The target is the tRNA-modifying protein YgfZ from Idiomarinaceae.

Target sequence: MSGLLANKLTNANPALLIELPGMAVVKASGPDTDTFLQGQLTCDLTHLEQHNWLLGGHCDAKGKLWSIFRAVRSEDSILLLQNRSTAEHSLAQLQKFSVFSKIEITDSTEHFSCFLVAGEQAVAKVSELVGGTPTELHSTFGDTHVLSLSPTLYLCVTPKTNKPNARMLPESYWHAIQIEQGWPNLAAVHQSTFIPQMVNLDSLNGVSFKKGCYIGQETIARTHYKGQNKRRLAHLIGTAESTPAPASELEIKLGENWRRAGAVISAVRYDNDVIAIQAVLPSDLDAQAELRIKGQNDSKFTPCPKSDETESINE

Starting minibinder: MEFYYRTPKALYRVVVKLSEFGGEPEFYIYVYNLDSDDPDTPEHFAPGRGSLEALLAKLREVLDFLEQ

Backbone model:
């Protein structure tokens, strides 16, 4: 059950291209780049090397996320790859705080075309497109960056002049992959709402608890060491007349009553009309819980079973 | 460490945090404007690396900026 869209991308089509018009590229350059970003981001940049990438968050002073990104090195610069809807505010905050640093931080999104290559033969397809085999977590071919997100999923960031002449699937396929993999897909409406733990950024290794100081760290560290986090990213499956927008409220059934349960992060309608929802919900959510979208009383959702664990063991 | 810094424009709270970056000393200077609408959000941020001399130089730069 879980992974219908992801299975379609890997099993039915050995390699698919997925366009990412909603991906932003923020570029940071200058002699103070690493020192500046180290004090702003949740990841530890001393671990960012030429051939890897780091997942991280950019938070306000209270530890609430403005954006979630993947960072890579590009010669003497760092690229922050993130959702376009959250990148504008994140960039503005980085620029605001850069007054005392020898750093230039710019939106380079319009210089690049971003897309995914997904499937059983993704490596071969990427190799054909870039003229070499990606062997690292972050491989570079000319000005094209290739990030391995999994053995069957690659993120390509290429200059617009090098955009492949190929039919691509819509970005909703990326959103479905993120829901199924449990990767948070934060939108602008969620900014300053959630600490990293509430969207599983800590369990995804997007927060360093061993690095020095960064903005918002106190709240994030306190939650980690005191065990105070009561909310987590959840994957729901169900049906509704309308696909819920980001920040739509969810209700949980308790007896004959409905109570506020949490908020939608992202949602996708599959070809069979099933809807997958990524949401922030209580961490102790019953596997049999019944949920609905506030304002759609006929909608019905339940936690998605972990089908990939079952499939990998007994296929 | 932290201290208060009064200028003709405002009262600031200046916070210095010490850490390491790859084994090298680093520091972060945060500036809060206590007369602003949001005194719990930093107004300025100045990171640096190096010795006490580097910290004092950066702190002087920040405080001189606040006097403007």
């Amino acid at each position: 059950m879980s992974g219908l869209l992801a299975n379609k991308l890997t099993n039915a089509n050995p390699a698919l291209l997925i366009e990412l018009p909603g991906m932003a590229v923020v570029k940071a350059s200058g002699p103070d780049t690493d020192t500046f970003l180290q004090g702003q981001l949740t990841c530890d940049l001393t671990h960012l090397e030429q051939h890897n990438w780091l997942l991280g968050g950019h938070c306000d002073a209270k530890g609430k996320l403005w954006s979630i990104f993947r960072a890579v090195r590009s010669e003497d610069s760092i690229l922050l790859l993130q959702n376009r809807s959250t990148a504008e505010h994140s960039l503005a905050q980085l620029q605001k705080f850069s007054v005392f640093s020898k750093i230039e931080i710019t939106d380079s999104t319009e210089h690049f075309s971003c897309f995914l290559v997904a499937g059983e033969q993704a490596v071969a397809k990427v190799s054909e497109l870039v003229g070499g085999t990606p062997t690292e977590l972050h491989s570079t071919f000319g000005d094209t960056h290739v990030l391995s997100l999994s053995p069957t999923l690659y993120l390509c960031v290429t200059p617009k002049t090098n955009k492949p002449n190929a039919r691509m699937l819509p970005e909703s396929y990326w959103h479905a992959i993120q829901i199924e993999q449990g990767w948070p897909n934060l939108a602008a409406v969620h900014q300053s709402t959630f600490i990293p733990q509430m969207v599983n950024l800590d369990s995804l290794n997007g927060v360093s608890f061993k690095k020095g100081c960064y903005i918002g760290q106190e709240t994030i560290a306190r939650t980690h060491y005191k065990g105070q986090n009561k909310r987590r990213l959840a994957h729901l499956i169900g049906t509704a007349e309308s696909t819920p927008a980001p920040a739509s409220e969810l209700e949980i059934k308790l007896g004959e009553n409905w109570r506020r349960a949490g908020a939608v992060i992202s949602a996708v309608r599959y070809d069979n009309d099933v809807i997958a929802i990524q949401a922030v919900l209580p961490s102790d959510l019953d596997a049999q819980a019944e949920l609905r979208i506030k304002g759609q009383n006929d909608s019905k959702f339940t936690p998605c079973p972990k089908s990939d664990e079952t499939e990998s063991i007994n296929e | 460490m932290e201290f208060y810094y009064r200028t003709p424009k405002a009262l600031y709270r200046v916070v210095v945090k010490l850490s390491e970056f790859g084994g090298e000393p680093e520091f972060y200077i945060y500036v809060y404007n206590l007369d602003s609408d949001d005194p719990d959000t930093p107004e300025h941020f100045a990171p640096g690396r190096g010795s006490l001399e580097a910290l004092l130089a950066k702190l002087r730069e920040v405080l001189d900026f606040l006097e403007q």

All structures and outcomes here are computed predictions, and none comes from an experiment.

Problem: Suppose G to N at position 22 and E to D at position 43 are introduced into the binder. What happens to its predicted binding?

Solution: Little change is predicted, so the starting sequence remains the working design. Loop residue N22 rests against target T46, which glycine only grazes, while D43, like the glutamate before it, just brushes target K96 and F97. Binder F21 loses its contact with target D34, perhaps offsetting the added packing.

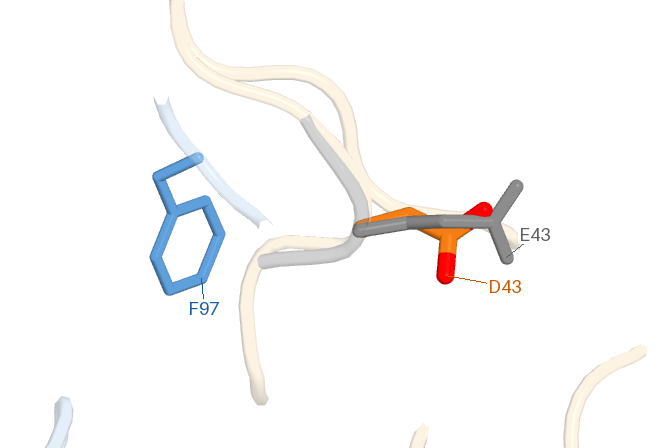
E to D at position 43, with the old side chain gray, the new one orange and target F97 blue. Here and below, any dashes link polar atoms that lie close in one sampled model; the text follows the consensus of the predictions, so the two can differ.

Problem: Is T to N at position 41 predicted to be deleterious to binding?

Solution: No, it is computed to be neutral, and it is not kept. This loop residue goes from grazing target A61 to packing against it, while the salt bridge between binder K17 and target E218 disappears. The two effects may cancel, or both may be minor.

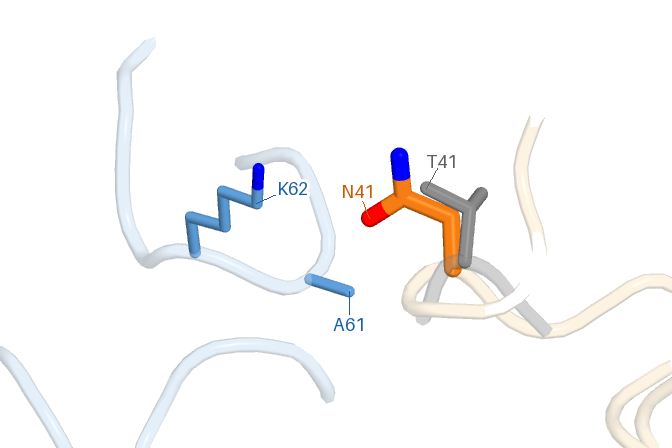
T to N at position 41, beside target A61 and K62.

Problem: Would weaker binding be predicted with Y to N at position 28?

Solution: No, better binding is predicted, and this variant becomes the working design. On the third strand, tyrosine lies against target G39 and C213, whereas asparagine hardly reaches them. Binder R49 also stops packing against target T35. Lost contacts do not explain a gain, though a smaller side chain may relieve crowding.

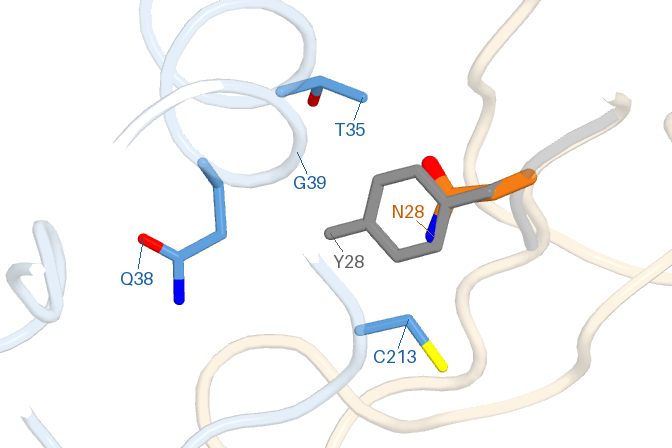
Y to N at position 28, with target T35, Q38, G39 and C213.

Problem: Suppose E to D at position 43 is paired with A to V at position 46. How does modelled binding respond?

Solution: It is predicted to weaken greatly, and neither replacement is kept. In the working design's fourth strand, E43 skims target K96 and F97, and A46 sits against target F100. The variant cannot be placed reliably on the target. Because D43 is tolerated in the first variant, suspicion falls on the bulkier, branched valine, but this pair does not isolate it.

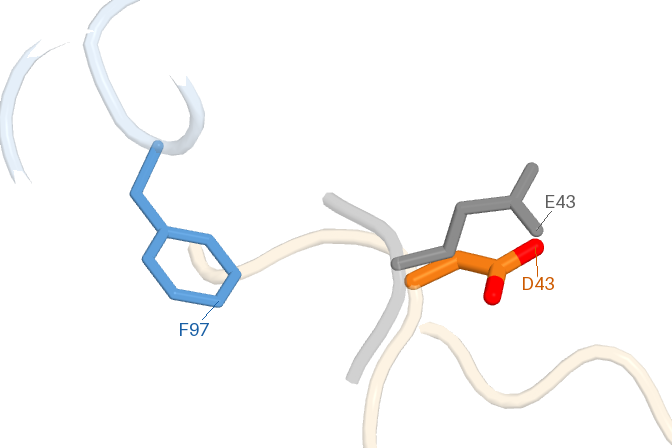
E to D at position 43, near target F97.

Problem: Is S to F at position 19 expected to harm binding?

Solution: Yes, a severe loss is predicted, and serine stays. This second-strand residue lightly touches target G212 and C213. With phenylalanine, no dependable bound arrangement emerges, possibly because a large ring fits poorly beside that target loop.

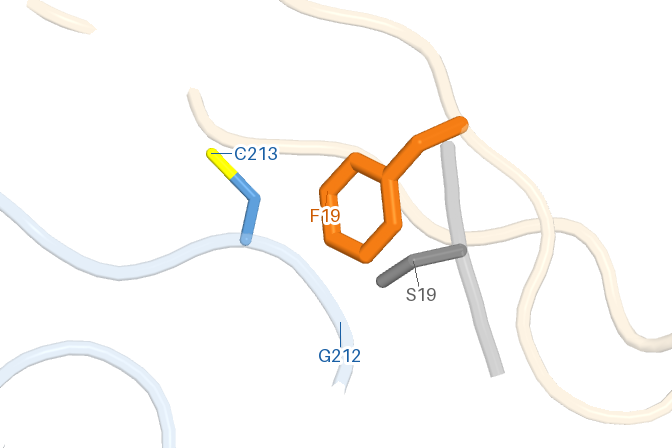
S to F at position 19, beside target G212 and C213.

Problem: Would the variant with A to F at position 46 be expected to bind less well than the working design?

Solution: Yes, it is predicted to bind far less well, and alanine stays. Its methyl group meets target F100, whereas the variant's position on the target is uncertain. Two aromatic rings can pack well, but only with room to do so. Together with the valine variant, this suggests a space suited to a small side chain.

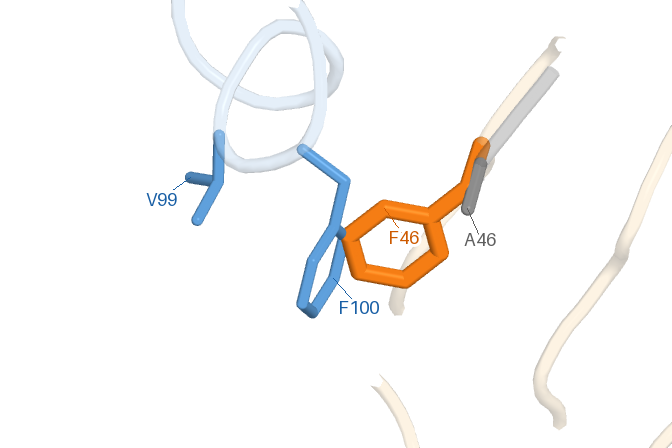
A to F at position 46, laid onto the earlier design's pose, with target V99 and F100.

Problem: Suppose the binder receives E to F at position 43. What becomes of its computed binding?

Solution: It is predicted to fall sharply, so glutamate stays. E43 makes only glancing contact with target K96 and F97, yet the variant has no trustworthy modelled placement. With aspartate apparently tolerated, this position may favor an acidic group near the target lysine, or simply lack room for a ring.

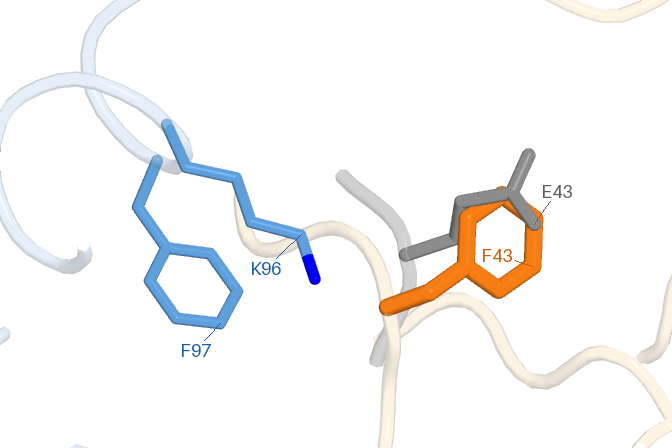
E to F at position 43, with target K96 and F97.

Problem: Is F to H at position 21 deleterious?

Solution: Yes, predicted binding weakens, and the replacement is dropped. On the second strand, phenylalanine lies against target D34, Q38 and T46. Histidine instead hydrogen-bonds to target D44 and T46 and packs against T46 and K211. Binder N28 gains a hydrogen bond to the target's C213 backbone, while binder R49 loses its bond to target T35. Polar groups must shed water to pair up, so the new bonds may not repay what is lost.

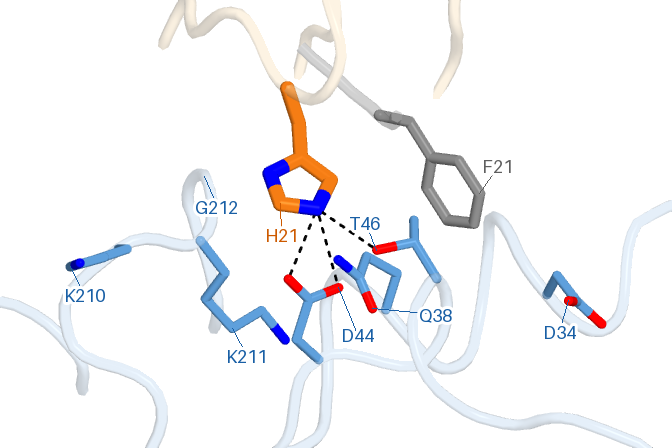
F to H at position 21, among target residues including D34, Q38, D44, T46 and K211.

Problem: Would poorer binding be expected with Y to V at position 30?

Solution: Yes, much poorer binding is predicted, and tyrosine stays. From the third strand it brushes target G39, C213, Y214 and I215, while valine keeps no consistent contact. Several light touches may add up, or the ring may brace neighboring binder side chains.

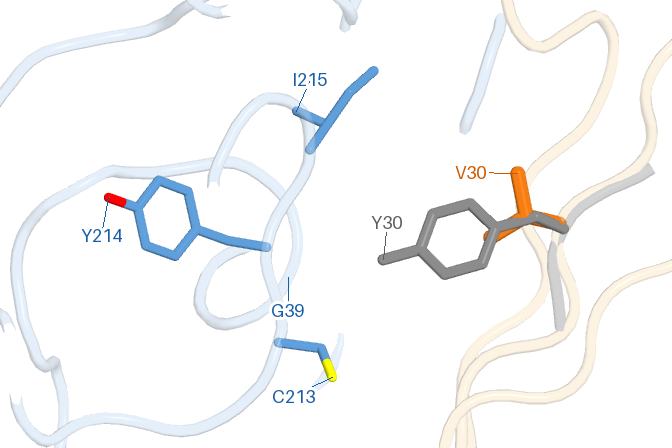
Y to V at position 30, with target G39, C213, Y214 and I215.

Problem: Suppose H to L at position 44 is introduced. What happens to modelled binding?

Solution: It is predicted to improve, and L44 joins N28 in the working design. Both side chains reach from the fourth strand to target F100. The partner is unchanged, so the likely difference is chemical: nonpolar leucine suits a phenyl ring and is easier to bury than histidine.

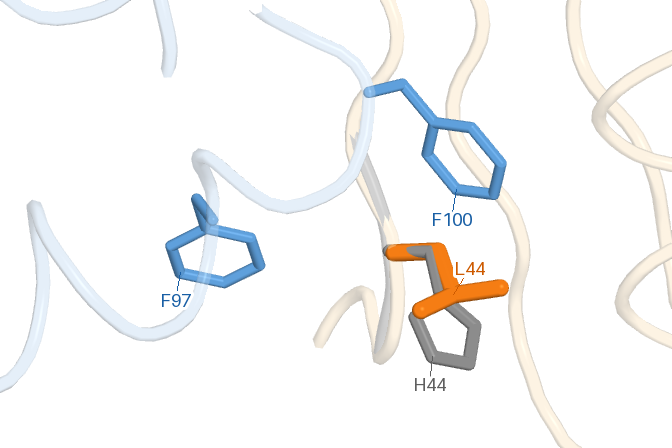
H to L at position 44, beside target F97 and F100.

Problem: Is E to N at position 61 expected to be detrimental to binding?

Solution: Yes, the predicted loss is large, and glutamate stays. From the binder's helix, E61 leans on target F100, which the shorter asparagine scarcely reaches. Binder P42 also loses its packing against target A61. Glutamate's extra methylene may help cover the ring, although the loss of charge could matter too.

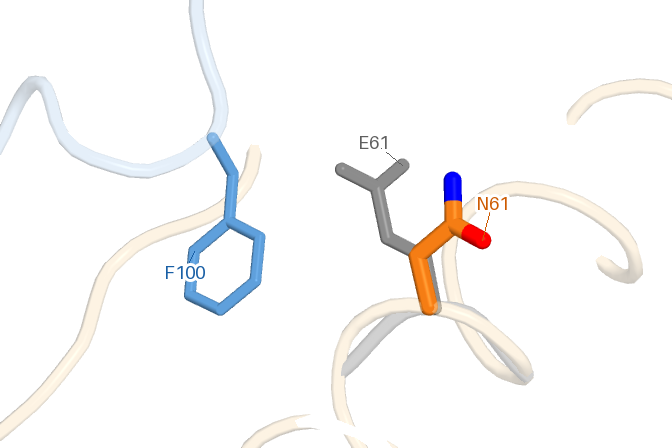
E to N at position 61, beside target F100.

Problem: Would weaker binding be predicted with Y to F at position 30 and F to Y at position 65?

Solution: No, better binding is expected, and both enter the working design. Y30 only skims target G39, Y214 and I215, whereas F30 settles against C213. On the helix, Y65 keeps phenylalanine's contacts with target V99 and F100. Removing a hydroxyl may seat ring 30 better, but neither replacement is tested alone, so the credit belongs to the pair.

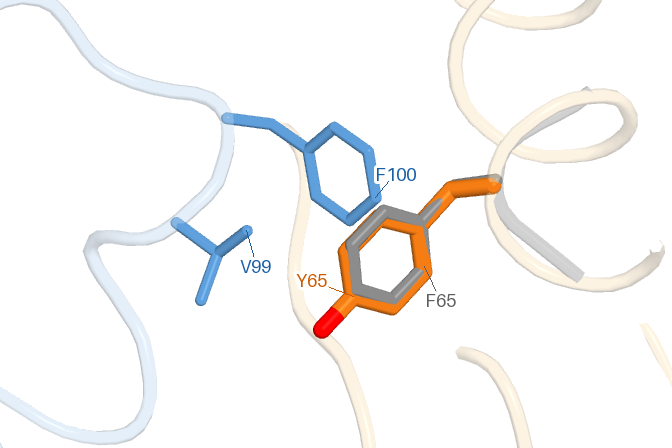
F to Y at position 65, with target V99 and F100.

Problem: Suppose S to F at position 19 is now made in this updated working design. How does computed binding fare?

Solution: It is again predicted to weaken greatly, and serine stays. This time the ring packs against target G212 and C213, which serine merely grazes, and binder N28 gains a hydrogen bond to the C213 backbone. These added contacts do not explain the loss, though accommodating the ring may strain the overall fit.

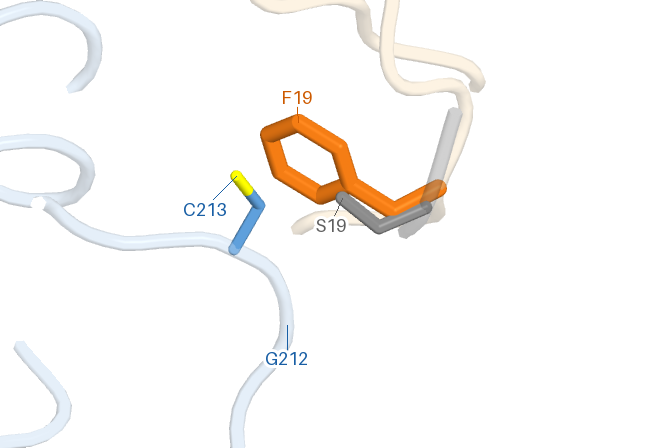
S to F at position 19, with target G212 and C213.

Problem: Is L to E at position 56 predicted to be deleterious to binding?

Solution: No, it is computed to be neutral, and the working design is unchanged. Neither side chain at this helix position makes lasting contact with the target, which probably explains why adding a charge matters so little.

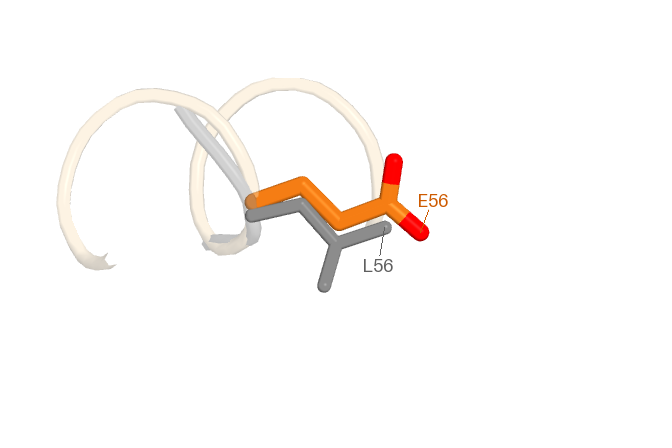
L to E at position 56, with no target residue near enough to be drawn.

The best design carries Y to N at position 28, Y to F at position 30, H to L at position 44 and F to Y at position 65. It is predicted to bind far better than the starting design, and its interface is modelled with confidence.

Final sequence: MEFYYRTPKALYRVVVKLSEFGGEPEFNIFVYNLDSDDPDTPELFAPGRGSLEALLAKLREVLDYLEQ

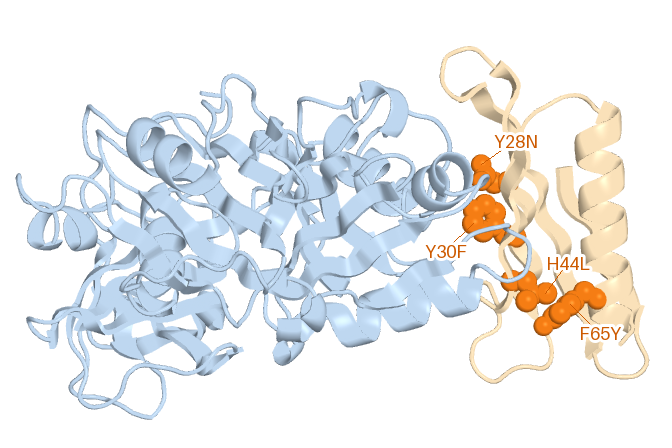
The whole final complex, with the target pale blue, the binder pale orange and the side chains that differ from the start as orange spheres.

What, then, does this target want from a binder? The predictions favor a close, largely nonpolar fit around target F100: leucine at binder position 44, a small alanine at 46, glutamate's reach at 61, and V62 and an aromatic ring at 65 alongside. Elsewhere they favor phenylalanine over histidine at 21 and, near target C213, asparagine over tyrosine at 28 and an aromatic ring at 30.

Other modelled contacts come from positions that are never varied. Binder F45 lies against target F36, G39, Q40 and F97, binder P47 against target T35 and F36, and binder K17 against target C213. Binder R49 hydrogen-bonds to target T35, and binder K58 to the backbone of target F100.

The predictions argue against bulky rings at 19, 43 and 46, where serine, an acidic residue and alanine respectively fare much better. They also disfavor shortening the side chains at 30 and 61, and trading the nonpolar ring at 21 for hydrogen bonds.